Q: The target is a RelE/ParE family toxin from a Treponema sp. type II toxin-antitoxin system.

Target sequence: MPNTIHYSPEALADMDDTYDYIRFELQNPIAAKNTIDGIRNAIQDLKTLDNIGVKVFLPNGLETAYRFIHFKKYLIFYRQIEHDVFIDRIMHESRDYIRILFGDVIK

Starting nanobody, numbered sequentially like the target: QVQLQESGGGLVQAGGSLRLSCAASGSLLDLSRLGWYRQAPGKQRELVAVIVGLLLGYADSVKGRFTISRDNAKNTVYLQMDSLRPEDTAVYYCNASPRGYDDAEYWGQGTQVTVSS

The two are predicted to dock like this:
């Protein structure tokens, strides 16, 4: 049975922000669409492929609850509990994702 | 353009250790997402370990056995592989990306790791 994908409100906003940045700040509507489509396609692979993400560890070696996959330079952070995949955040690797994930909104 | 060259592969008995090295032709400080992939015959290439900023990522199959690290002074990325198993047999590839929104990826030519029982 395939996994069920659940987007958090934060992840949906992250995708909108990604699209808006590329489309309007970088003035590249083709890349904006291709990036969002690529991110969605990478997430769809999690429906059928349980082992494509890596487990995330902090610099001190502590294991976190997160896994990630990537599309280009966009990191897709998620948790998987049995057959449920929870997409928590989606952001470019140049962003302060450590603070976003662990400083403000972990839970 | 950065060139990546892996070394340190070879034949090793199960339970043994190897350390792979990936020498970069430029500064690691100009790169983001430094990683190791592997590809066994007949299988798709898979991400094994990765450094993204301060975070480390490991595939479940190598967690606790492999350690990724970097030496910025030597412009080299390492993969320490302990408690090797026959299923770790593969060609191991180093991968990196430039910083910023440049989507380029750099790949090494690969180094063979063979683990015999």

A: All structures and effects on binding here are computed by a model, not measured.

Q: What does L56F do in the binder's CDR2?

A: L56 pairs backbone to backbone with target F57. The candidate outperforms the start in silico and becomes the incumbent. F56 keeps the pairing and adds packing on target P59, a plausible source of the gain since aromatic rings sit well against proline. Binder V52 loses contact with target L75.

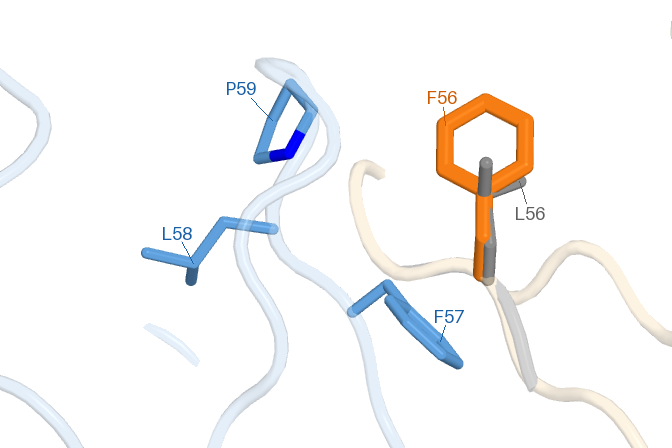
L56F near target F57, L58 and P59, with the old side chain gray, the new one orange and target residues blue. Throughout, dashed lines are the polar contacts of just the one model drawn; the text goes by what most predictions agree on, which may be fewer bonds.

Q: And S97D, in CDR3?

A: Binder S97 only grazes target K73 and E93. The swap is predicted to be tolerated, without displacing the incumbent. D97 rests against K73 but forms no salt bridge, and binder V52 regains target L75.

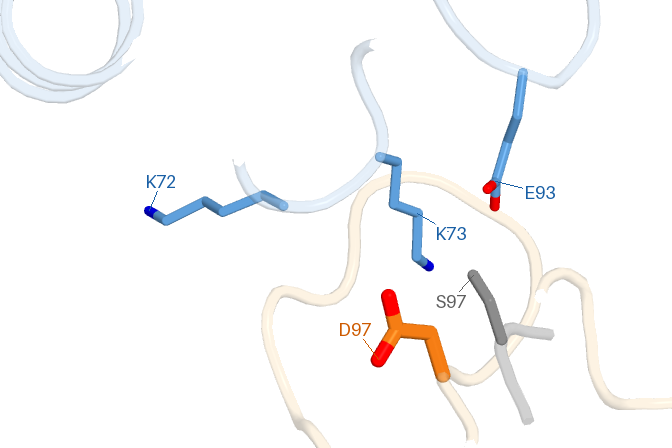
S97D beside target K72, K73 and E93.

Q: What about S97R?

A: Replacing that same lightly engaged serine is predicted to be severely damaging, and no reliable complex emerges. A long, positive side chain may fit poorly beside target K73.

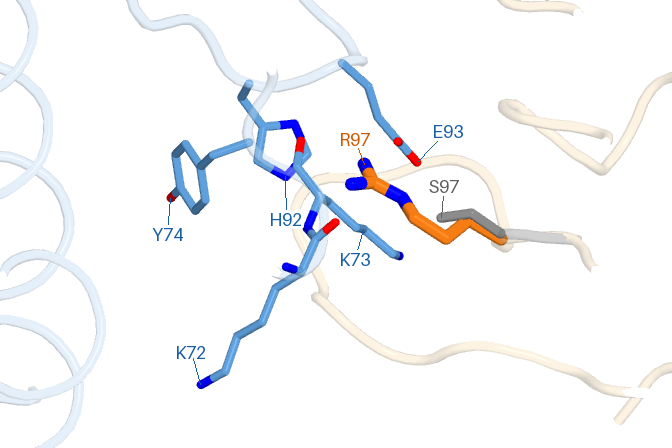
S97R overlaid on the incumbent's pose, near target K73, H92 and E93.

Q: How does V52I fare in CDR2?

A: Binder V52 packs against target Y97 and hydrogen-bonds to it through the backbone. The candidate scores far below the incumbent and cannot be placed reliably. Isoleucine adds just one carbon, suggesting very little spare room.

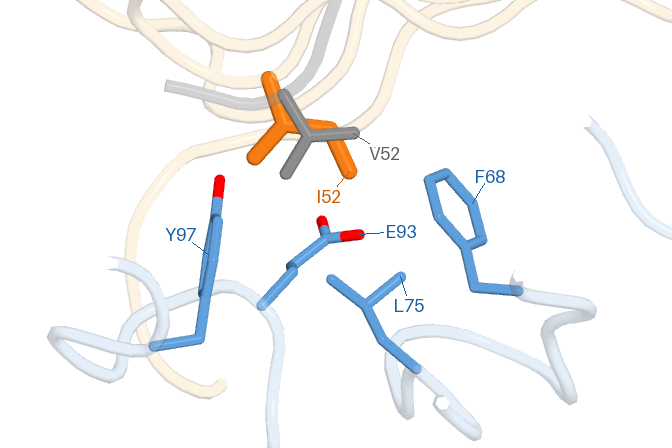
V52I overlaid on the incumbent's pose, among target F68, L75 and Y97.

Q: And V52R with G57S?

A: Besides that valine on target Y97, this replaces binder G57, a CDR2 residue that brushes target V54 and K55. It underperforms badly in silico, with no dependable binding geometry. Burying arginine among hydrophobic residues is probably costly, but either swap could be responsible.

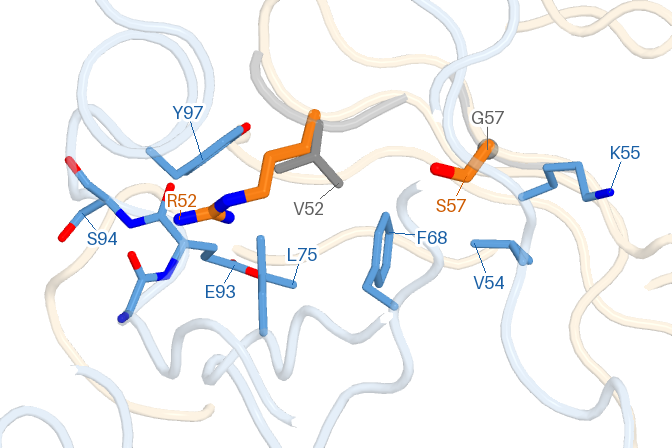
V52R and G57S overlaid on the incumbent's pose, near target V54, K55, F68 and Y97.

Q: What of G57F with G100S?

A: Binder G57 skims target V54 and K55, while G100 in CDR3 makes a backbone hydrogen bond to target K73. Together the swaps are predicted to be highly damaging, leaving the docking uncertain. A ring may not fit at 57, though its effect isn't separated from the serine's.

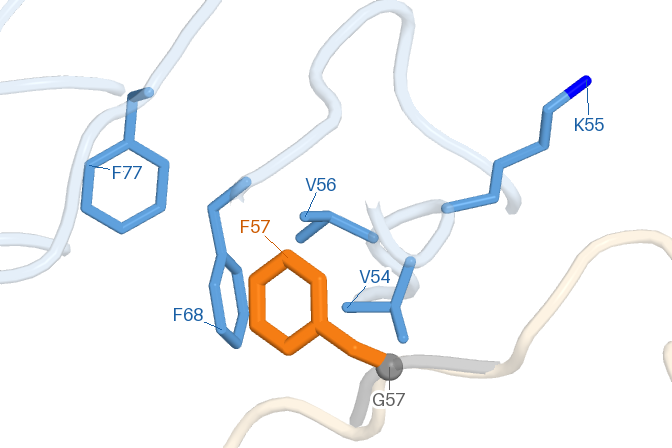
G57F overlaid on the incumbent's pose, near target V54, V56 and F68.

Q: How do R99P and A104I do?

A: Both CDR3 residues make only glancing contact with target K73. The candidate scores above the incumbent and replaces it. The new residues remain just as peripheral, while binder S32 stops packing on target E93 and binder R33 loses a hydrogen bond to target K72's backbone. These contacts don't explain the gain. Proline may stiffen the loop, but neither swap can be credited alone.

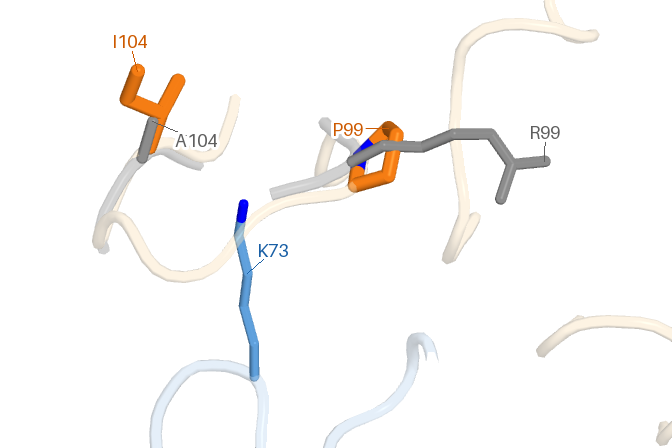
R99P and A104I beside target K73.

Q: What happens with L54V in CDR2?

A: Binder L54 leans on target I98. The candidate scores about level with the incumbent, which stays. V54 touches both I98 and P59 on the target, so a smaller hydrophobic residue seems sufficient.

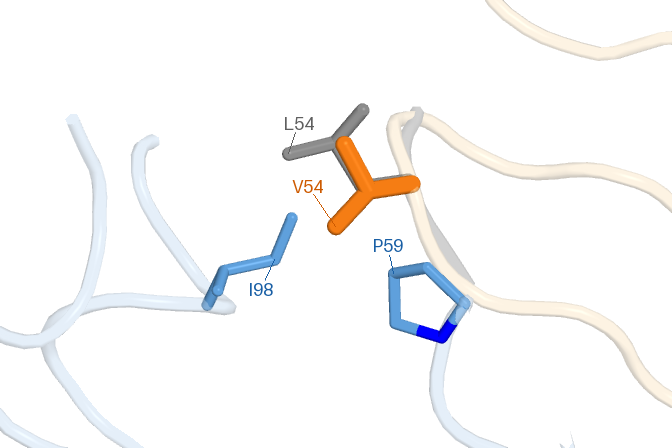
L54V next to target P59 and I98.

Q: And G57L with A59Y?

A: Both CDR2 residues lie lightly against target V54, the glycine also against K55. The pair scores far below the incumbent, with no trustworthy arrangement of the chains. Added bulk could push the binder off this target strand.

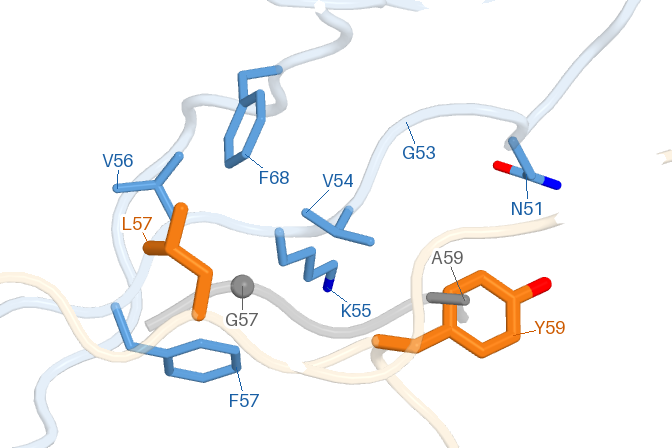
G57L and A59Y near target V54, K55, F57 and F68.

Q: What does Y58L do?

A: Binder Y58, in CDR2, pairs its backbone with target K55 and packs on target F57. Leucine is predicted to be tolerated, and the incumbent stands. Both contacts survive, and binder L55 picks up target L58, so the ring appears dispensable.

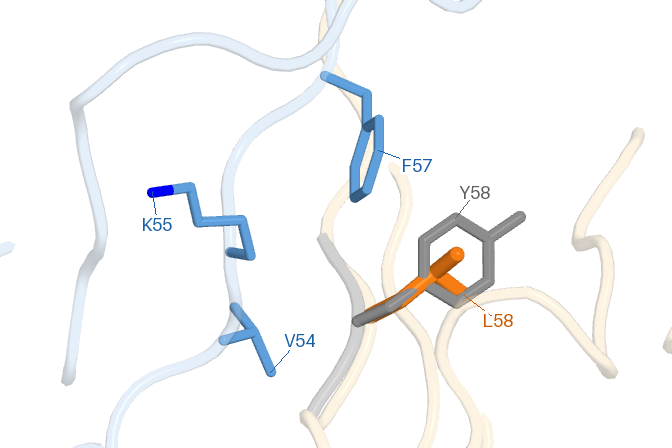
Y58L beside target V54, K55 and F57.

Q: And Y58R with D103Y?

A: Along with that tyrosine on target K55 and F57, this replaces CDR3's D103, which packs on target K72 and forms a salt bridge with it. In silico, the candidate underperforms by a wide margin. R58 keeps the tyrosine's contacts. Y103 still touches K72 and hydrogen-bonds to target T35, but the salt bridge is gone. Binder V52 and K63 also lose target F68 and F57, respectively. The missing charge pair may matter, though the swaps aren't separated.

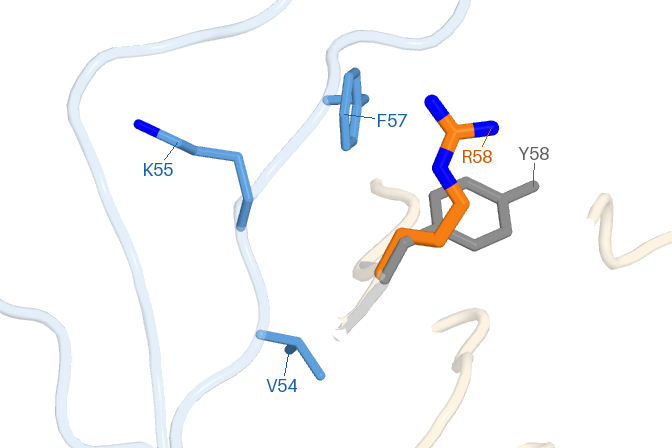
Y58R beside target V54, K55 and F57.

Q: What about L55D with G57D?

A: Binder L55, in CDR2, nestles among target V56, F77, Y97, I98 and F102, while G57 grazes V54 and K55. The predicted damage is severe, and the model settles on no convincing complex. A hydrophobic pocket should suit aspartate poorly, but losing the glycine could be enough.

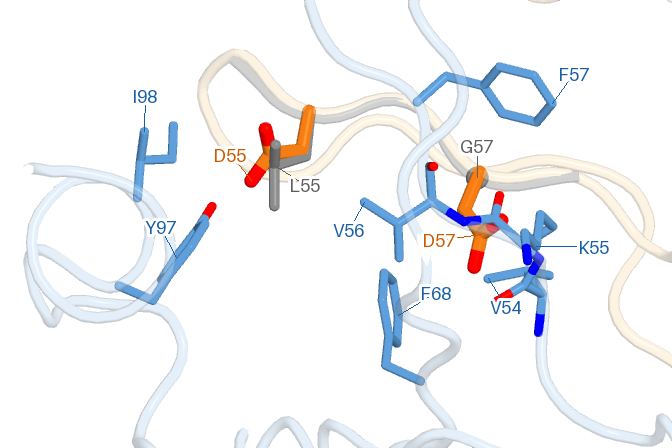
L55D and G57D overlaid on the incumbent's pose, near target V56, F68, Y97 and I98.

Q: And G57L alone?

A: Only the glycine skirting target V54 and K55 changes. The candidate scores far below the incumbent, again without a reliable placement. This swap therefore suffices without A59Y. Glycine probably lets the neighboring backbones approach closely enough to pair.

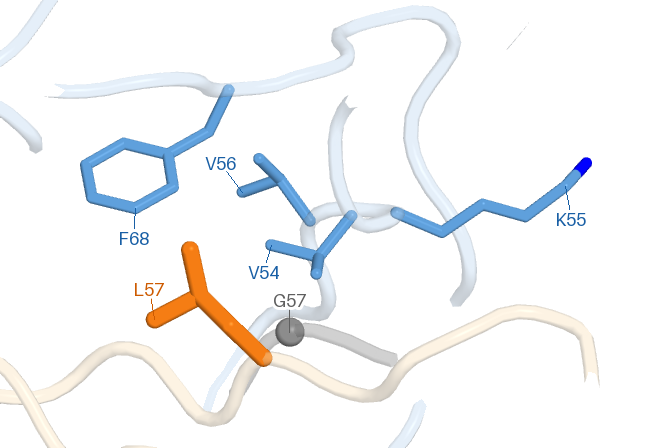
G57L near target V54, K55, V56 and F68.

Q: How about F56W with G57R?

A: Binder F56 pairs with target F57 and covers P59, next to the lightly touching G57. This candidate underperforms heavily in silico, and its position on the target is unresolved. Losing the glycine could account for that, so little is learned about tryptophan.

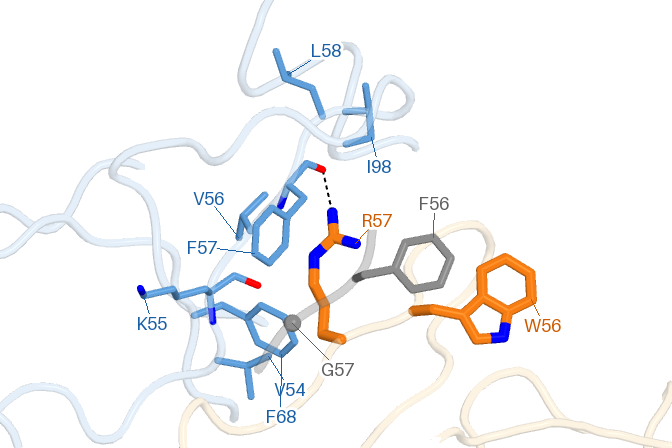
F56W and G57R near target V54, V56, F57 and L58.

Q: And F56L with G100T?

A: Binder F56 holds target F57 and P59, and G100 makes backbone hydrogen bonds to target K73 and H92. The result is a computed tie, so the incumbent remains. L56 keeps the pairing but loses P59. T100 keeps both bonds and adds another to K73, while binder P99 gains target S94. The CDR3 gains may offset the lost ring.

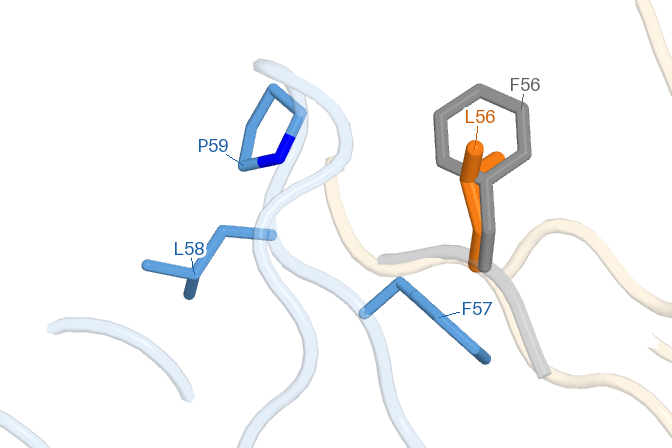
F56L near target F57, L58 and P59.

Q: What do F56M and D102E do?

A: The phenylalanine engages target F57 and P59, and CDR3's D102 forms a salt bridge with target K73. The candidate scores below the incumbent. M56 retains both contacts, whereas E102 has a backbone hydrogen bond to K73 instead of the bridge. Either the longer acid or the more flexible methionine could be the cost.

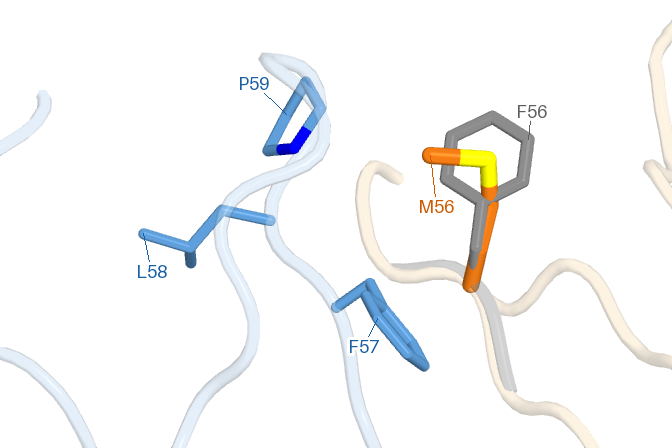
F56M near target F57, L58 and P59.

Q: And V50N with G57M?

A: In CDR2, V50 packs on target F68, and G57 brushes target V54 and K55. The pair is predicted to be strongly damaging. M57 reaches target V54, K55, V56 and F68, but N50 nearly lets go of F68 and binder V52 loses it. Methionine may wedge in at the valines' expense, and polar asparagine probably suits the ring poorly.

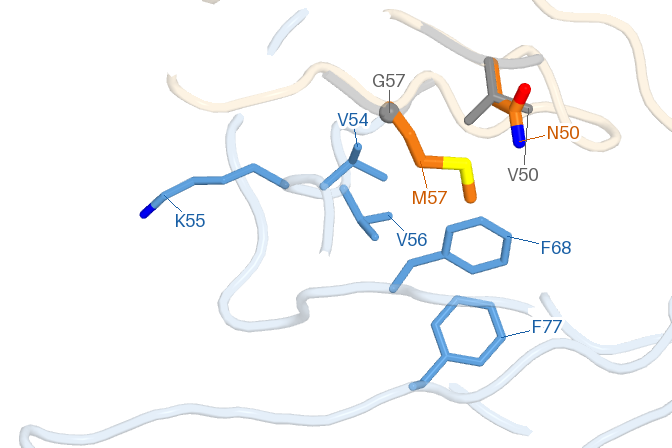
V50N and G57M near target V54, V56, F68 and F77.

Q: What does R33L do in CDR1?

A: Binder R33 packs against target E93 and forms a salt bridge with it. The candidate outperforms the incumbent in silico and takes over. L33 packs on target K73 instead, and binder S97 loses a hydrogen bond to E93. Lying along the lysine's hydrocarbon stem, with one less positive charge nearby, may outweigh those losses.

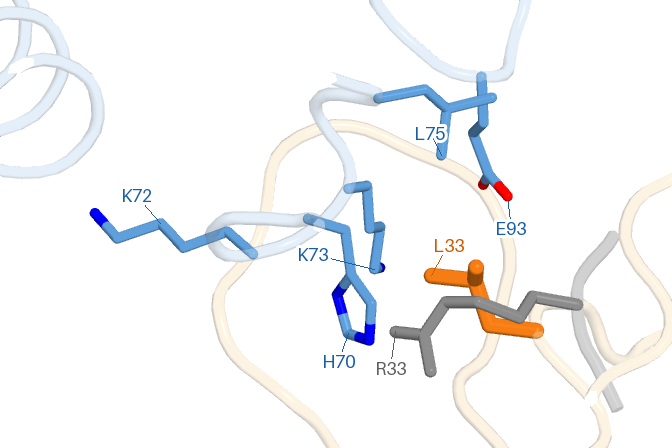
R33L among target H70, K72, K73 and E93.

Q: Which design comes out best overall?

A: The one carrying R33L, L56F, R99P and A104I, which scores far above the start and has a confidently predicted interface.

Final sequence: QVQLQESGGGLVQAGGSLRLSCAASGSLLDLSLLGWYRQAPGKQRELVAVIVGLLFGYADSVKGRFTISRDNAKNTVYLQMDSLRPEDTAVYYCNASPPGYDDIEYWGQGTQVTVSS

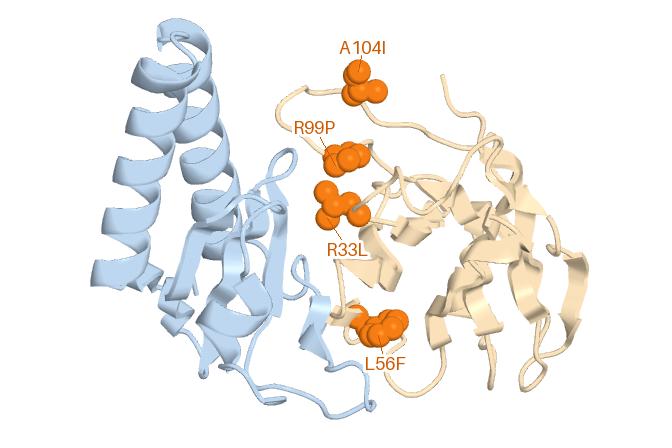
The final complex, with the target pale blue, the binder pale orange and side chains that differ from the start as orange spheres.

Q: What does this target want from a binder?

A: The predictions favor a close-fitting, hydrophobic CDR2. Binder positions 56 and 58 pair their backbones with target F57 and K55, with phenylalanine at 56 covering P59 and glycine between them. L55 fills the pocket around target F77, Y97 and I98, while V50 and V52 pack on target F68. Positions 54 and 58 accept smaller hydrophobic residues.

At target K72 and K73, the predictions favor binder D103 and D102 for salt bridges and leucine at 33 for packing, with P99 and I104 supported only as a pair. Binder Y101 packs on target Y21, L26, Y74 and H92, and framework D60 and K63 meet target R67 and E63, though none of these three is varied.

They weigh against replacing binder G57, enlarging V52 or placing arginine at 97. Less certainly, because those swaps come paired with others, they disfavor polar residues at 50 or 55 and giving up either CDR3 salt bridge.